# Mutating a nanobody against a bacterial response regulator

The target was a putative two-component response regulator from bacteria.

Target sequence: MPAKVLIVDDEANIVISLEFLMQQAGYEVAIARNGEEALEQIENFRPDLILLDVMLPGVNGFDILQRVRQHASLHELPVIMLTAKGREVEVTKGLALGANAYITKPFSTRNLLEEVRRQLDACRQMDADKKHETLTD

Starting nanobody (numbered sequentially, not by an antibody scheme): QVQLVESGGGLVQPGRSLRLSCAASGYTFSRGNTAWYRQAPGKQRELVASILLNGQTVYADSVKGRFTISRDNGKNTVYLQMNSLKPEDTAVYYCNVQARNYWGQGTQVTVSS

The predicted pose of the binder on its target:
Amino acid sequence: MPAKVLIVDDEANIVISLEFLMQQAGYEVAIARNGEEALEQIENFRPDLILLDVMLPGVNGFDILQRVRQHASLHELPVIMLTAKGREVEVTKGLALGANAYITKPFSTRNLLEEVRRQLDACRQMDADKKHETLTD
Amino acid sequence: QVQLVESGGGLVQPGRSLRLSCAASGYTFSRGNTAWYRQAPGKQRELVASILLNGQTVYADSVKGRFTISRDNGKNTVYLQMNSLKPEDTAVYYCNVQARNYWGQGTQVTVSS
């Protein structure tokens, strides 16, 4: 089963590029262009990873991140922030709210693909580690 | 059961150094992001430094160039090297596993003449 990636960004050119790269890498993709769509897609699409632009109209990306981290069953869902260059305060804030990584726009194709793979692999490794810890107790 | 234990705090004079350690049991630091936070009296807890899964480090502006976060996977320990300490660095320092919301009990750092 291919991993599911949710892209949350309202910039059409960014969304087109991200969707292409994720699909080319073999991921199933859904798009949300605002915070309300993102919350709906989290429930309906059930992504394995979120690429999240923190500067969204309406409900901003930090609110979405905080909502995910406070969720009883979704608090470990990988979230990679998409940030603009020169936004170090936003990076620090997002990490403090529990984002797993960040990527600066414009992004390297290689860096983006490597980070998505890394985060998905870490989730699988963490699940295996939890099983091992349970069995050894 | 995950347990995080901070150590290395103390009373030091301005300009001196301390090294904080965070040891984990029930959790492997190389599997996720780990961070140091601090809380001064009457202030909100704030992020000081984070070491990400990919090895990148992120620092608050107030400590950049003076503090260094590192991870020793062999000892399953995360460190905060704090150089050129200032009275403004006085706080309780906490180790945190970010996505899992695990916290240590904290270690006091006091920088005073």

Every structure and binding outcome here came from computation rather than experiment.

## 1. L52I

Binder Leu52, in CDR2, lay against target Leu95 and Tyr102. L52I was flagged for a large predicted loss of affinity. The mutant could not be placed reliably on the target, so I could only infer that branching next to the backbone suited this hydrophobic patch poorly.

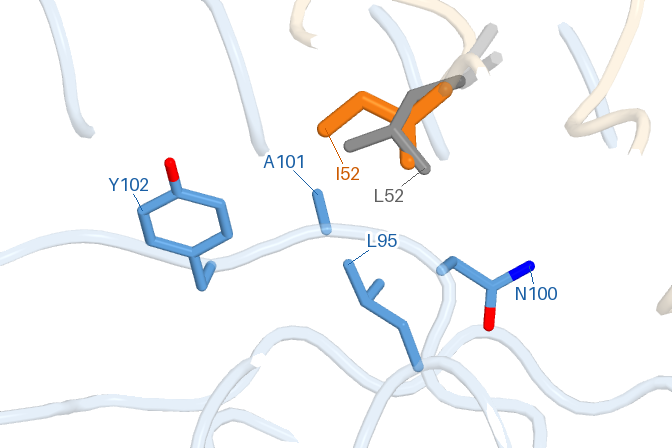
L52I beside target Leu95 and Tyr102, with the old side chain gray, the new one orange and target residues blue. Each close-up shows one of several predicted models, with close polar atoms joined by dashes; the discussion ignores those that don't recur across predictions.

## 2. R100P

Binder Arg100, in CDR3, touched target Met126 and formed a salt bridge with Glu76, but sat near the like-charged Lys130. With R100P present, the binder's hold was predicted to tighten, and this became the working design. Proline kept the Met126 contact, and binder Val58 gained one with target Tyr102. Relief of charge repulsion, or a stiffer loop, may have outweighed the lost salt bridge.

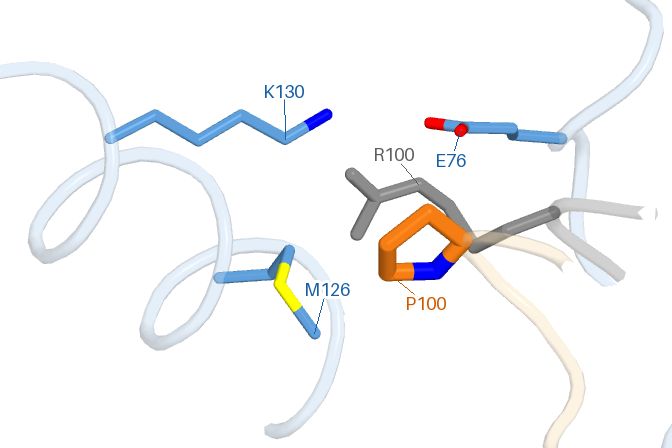
R100P with target Glu76, Met126 and Lys130.

## 3. P100L

The binder's new Pro100 rested on target Met126. Swapping in leucine left a weaker predicted binder, so proline stayed. Leucine found no lasting contact with the target, which suggested that hydrophobicity alone could not replace the shape of the proline ring.

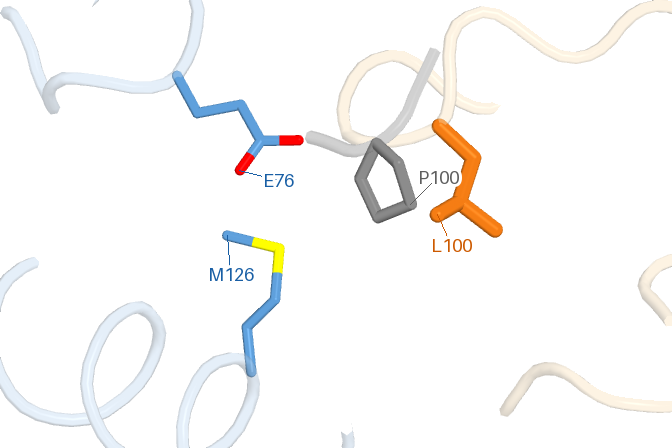
P100L near target Glu76 and Met126.

## 4. L53D

Binder Leu53, in CDR2, leaned on Arg118 in a target helix. L53D seemed strongly unfavorable to modelled binding. No dependable complex emerged. Aspartate can pair with arginine, but it offers little nonpolar surface and may have been repelled by nearby target Glu115.

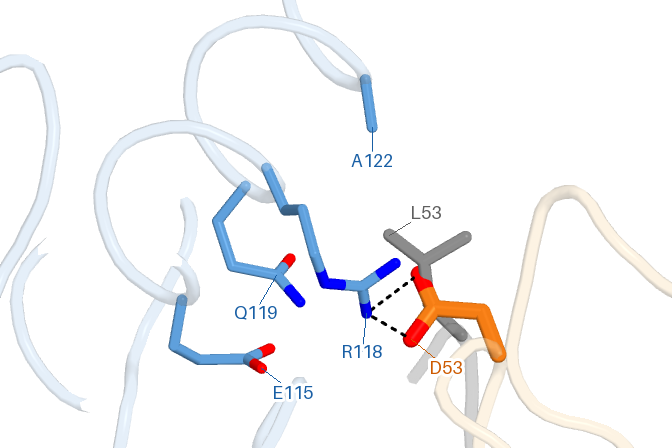
L53D among target Glu115, Arg118, Gln119 and Ala122.

## 5. L53Y

This mutation put an aromatic ring where binder Leu53 met target Arg118. Of the two, the working design was by far the better predicted binder. The mutant's position on the target was uncertain; tyrosine can stack on arginine, but perhaps lacked the room here.

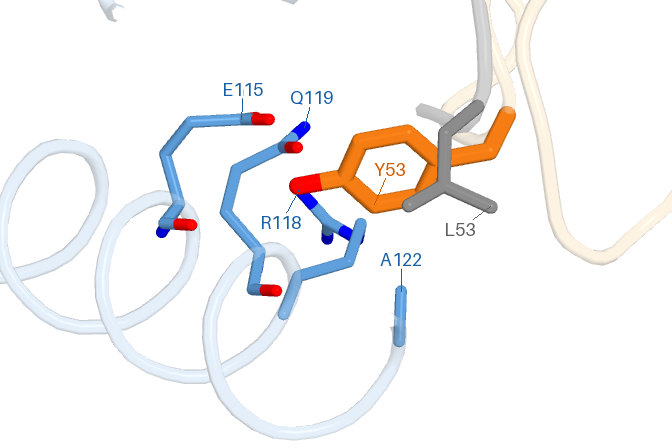
L53Y laid onto the earlier design's pose, with target Glu115, Arg118, Gln119 and Ala122.

## 6. Q56L

Binder Gln56, in CDR2, hydrogen-bonded to target Tyr102. Q56L drew a flag for a predicted drop in affinity. Leucine only grazed the tyrosine, and its side chain cannot form hydrogen bonds, so it probably gave up a useful polar contact for little packing.

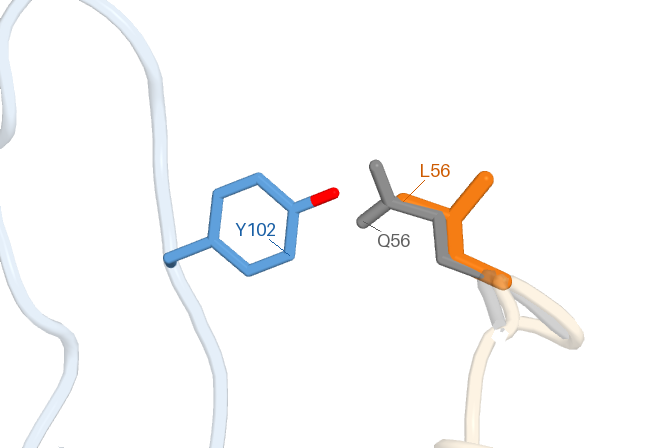
Q56L beside target Tyr102.

## 7. L53N

Here a small amide replaced binder Leu53 against target Arg118. With L53N in place, the hold was expected to loosen sharply. Asparagine still touched Arg118, so the contacts alone did not explain the loss.

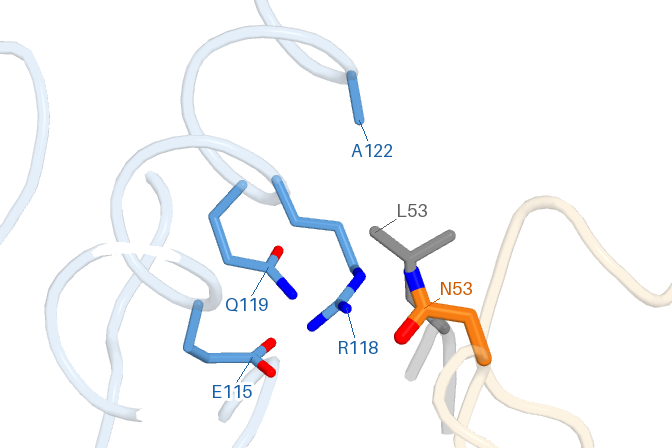
L53N with target Glu115, Arg118, Gln119 and Ala122.

## 8. L53V

Valine offered a shorter hydrophobic side chain where binder Leu53 touched target Arg118. The swap left a much weaker binder in the prediction. Valine still reached Arg118, but binder Val58 lost its contacts with target Val91 and Tyr102, hinting that CDR2 had settled differently.

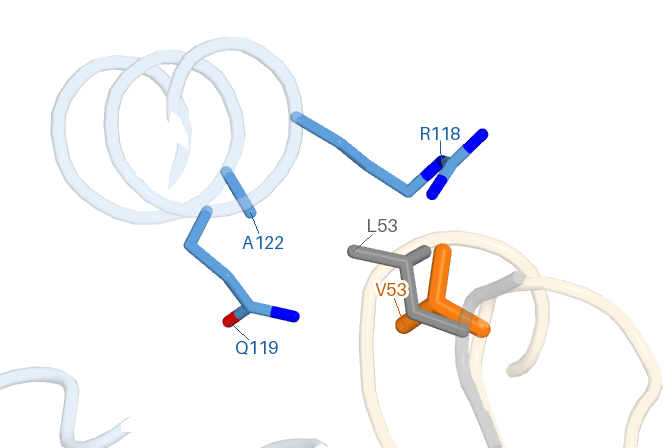
L53V near target Arg118, Gln119 and Ala122.

## 9. L53I

Isoleucine matched the size of binder Leu53, the partner of target Arg118, but moved its branch point. L53I appeared unfavorable to predicted binding, though less so than valine. The Arg118 contact survived, so leucine's particular shape seemed to matter beyond its bulk.

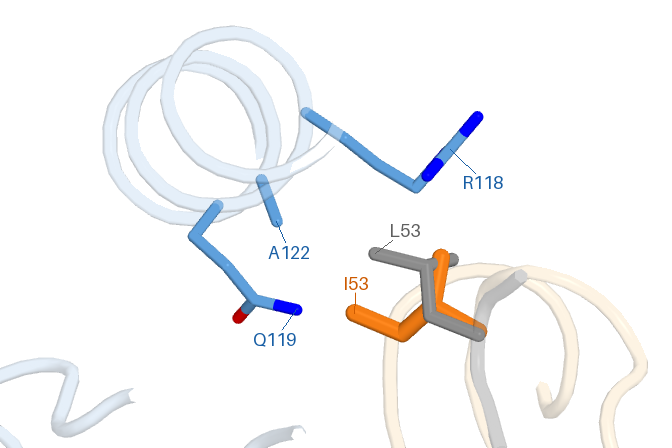
L53I near target Arg118, Gln119 and Ala122.

## 10. L52F

This mutation enlarged binder Leu52, which sat on target Leu95 and Tyr102. Between working design and mutant, the prediction heavily favored the working design. Phenylalanine yielded no trustworthy binding geometry. Taken with L52I, that suggested a patch with little tolerance for another shape.

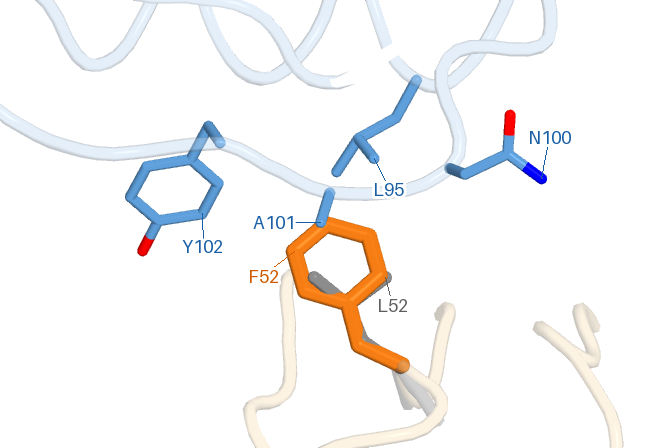
L52F with target Leu95, Asn100, Ala101 and Tyr102.

## 11. Y27R

Binder Tyr27, in CDR1, had no persistent contact with the target. Y27R was flagged for a predicted affinity gain and joined R100P in the working design. Arginine had no stable partner either, but the backbone of binder Gln1 gained a hydrogen bond to target Glu133, and binder Arg31 reached target Ala122. The benefit looked indirect, perhaps a shift in CDR1 or longer-range attraction to the target's acidic Asp129 and Glu133.

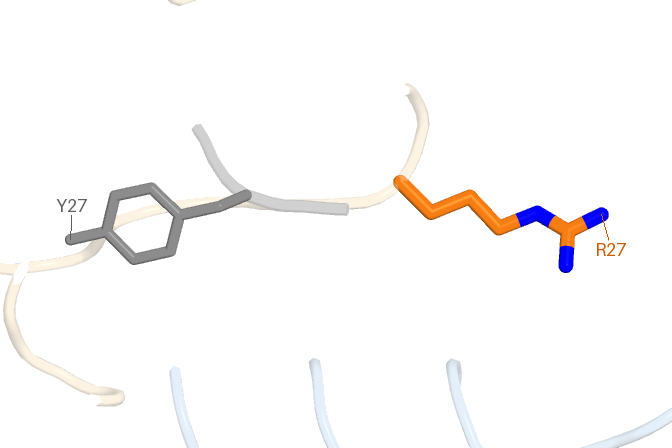
Y27R, with the old binder laid onto the new pose and no target residue close enough to draw.

## 12. L53S

In the updated working design, binder Leu53 still lay on target Arg118. With serine there, the grip was predicted to slacken. Ser53 traded that packing for a hydrogen bond to target Gln119. Binder Leu47 moved from target Thr92 to Ala96, and binder Arg31 lost target Met126. The new bond may have offered partial compensation.

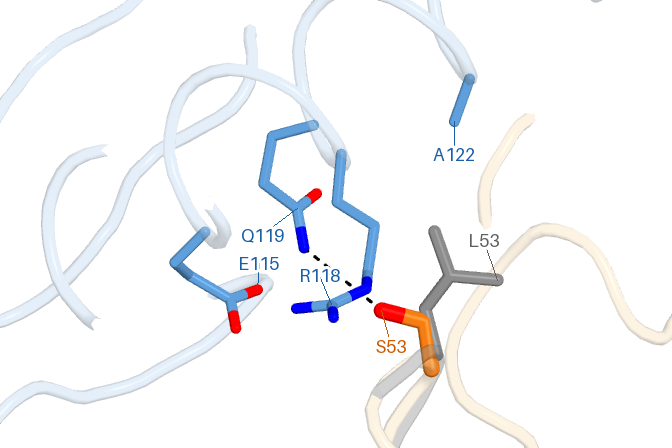
L53S among target Glu115, Arg118, Gln119 and Ala122.

## 13. L53N

Asparagine again replaced binder Leu53 at target Arg118, now alongside Y27R. The exchange left a far weaker predicted binder. This time no convincing complex was found, and Arg27 had evidently not made the position tolerant of asparagine.

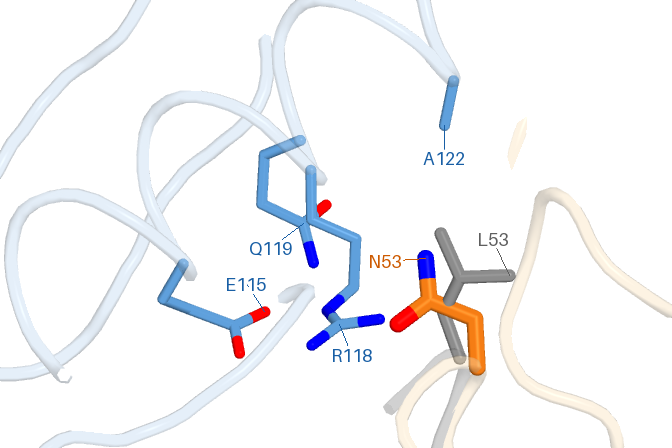
L53N beside target Glu115, Arg118, Gln119 and Ala122.

## 14. P100R

This mutation restored the original arginine where binder Pro100 touched target Met126. The reversion appeared unfavorable to computed binding. Arginine merely brushed target Met126, Lys130 and Glu133, without recovering its salt bridge to Glu76. Binder Leu47 picked up target Ala96, but the contacts gained with Y27R disappeared. Proline may therefore have helped seat the binder along this helix.

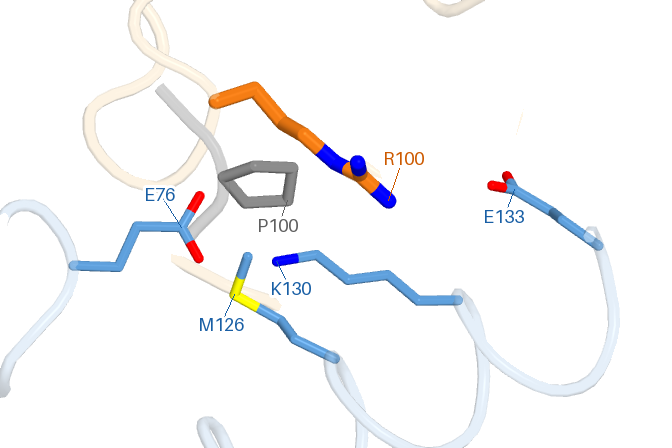
P100R with target Glu76, Met126, Lys130 and Glu133.

## 15. R31Y

Binder Arg31, in CDR1, ran along target Ala122, Gln125 and Met126 and formed a salt bridge with Asp129. Of the working design and the mutant, neither was the clearly better predicted binder, so arginine stayed. Tyrosine lay against Gln125, Met126 and Asp129 and hydrogen-bonded to the aspartate. Binder Arg27 took over the salt bridge, while binder Gln98 gained a hydrogen bond to the backbone of target Ala99 and a contact with target Asn100. These gains plausibly balanced the losses.

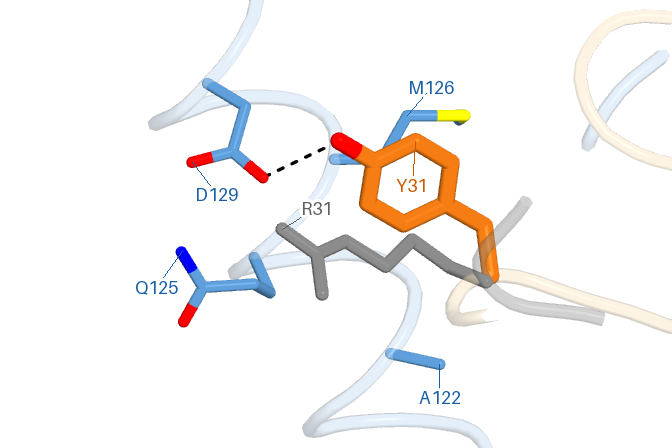
R31Y with target Ala122, Gln125, Met126 and Asp129.

## 16. A99K

Binder Ala99, in CDR3, made only glancing contact with target Glu76 and Met126. A99K registered as roughly neutral for predicted affinity and was not kept. Lysine hydrogen-bonded to the Glu76 backbone and rested on Met126, but binder Gln98 lost its hydrogen bond to the backbone of target Gly98, apparently an even trade.

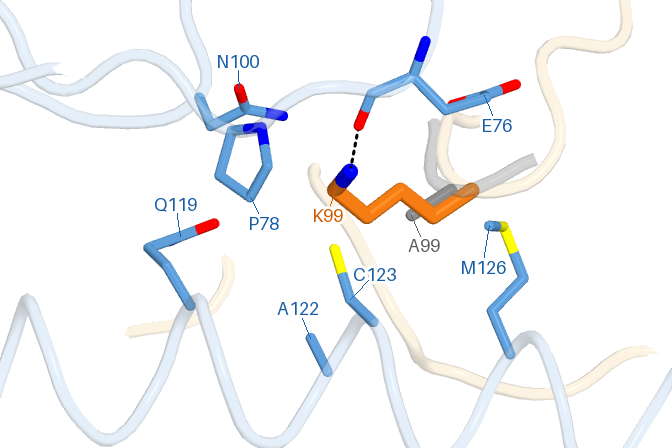
A99K with surrounding target residues, including Glu76, Pro78, Asn100 and Met126.

## 17. N54Q

Binder Asn54, in CDR2, hydrogen-bonded to target Glu115 and touched Arg118. With N54Q present, the modelled hold loosened. Glutamine kept the Arg118 contact but lost the bond to Glu115, despite added packing between binder Gln56 and target Tyr102. The extra methylene probably carried the amide out of position.

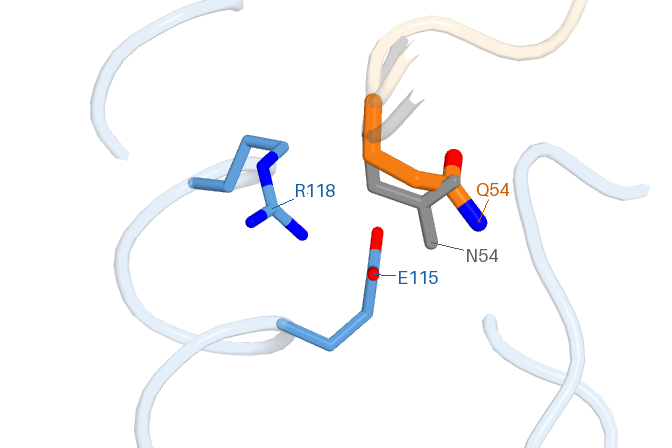
N54Q beside target Glu115 and Arg118.

## The best design and what the target wanted

The best design carried Y27R+R100P and was predicted to bind far better than the start, in a confidently modelled complex.

Final sequence: QVQLVESGGGLVQPGRSLRLSCAASGRTFSRGNTAWYRQAPGKQRELVASILLNGQTVYADSVKGRFTISRDNGKNTVYLQMNSLKPEDTAVYYCNVQAPNYWGQGTQVTVSS

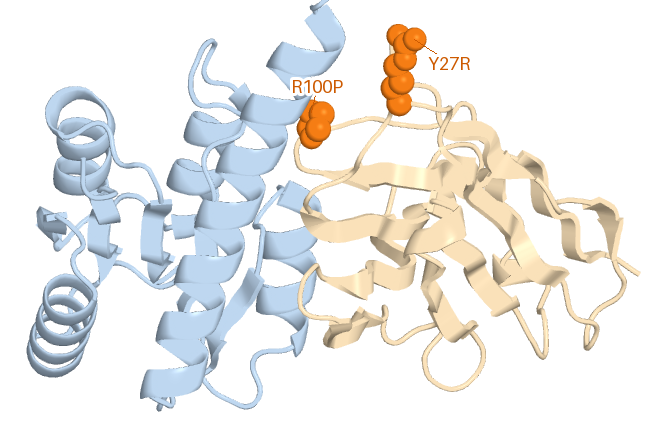
The whole final complex, with the target pale blue, the binder pale orange and the Y27R+R100P side chains as orange spheres.

The predictions favored leaving the binder's CDR2 intact: Leu52 on target Leu95 and Tyr102, Leu53 on target Arg118, the short amide of Asn54 at target Glu115, and the polar Gln56 at target Tyr102. Binder Asn33, Tyr37, Leu47, Val58 and Gln98 also met the target between Thr92 and Asn100, but were never mutated.

Toward the target's Met126 and Asp129, the predictions allowed more freedom. They favored proline at binder position 100 and arginine at 27, accepted arginine or tyrosine at 31, and saw little difference between alanine and lysine at 99.

They argued against reshaping either CDR2 leucine, even to isoleucine, against sacrificing the hydrogen bonds of binder Asn54 and Gln56, and against leucine or arginine at binder position 100.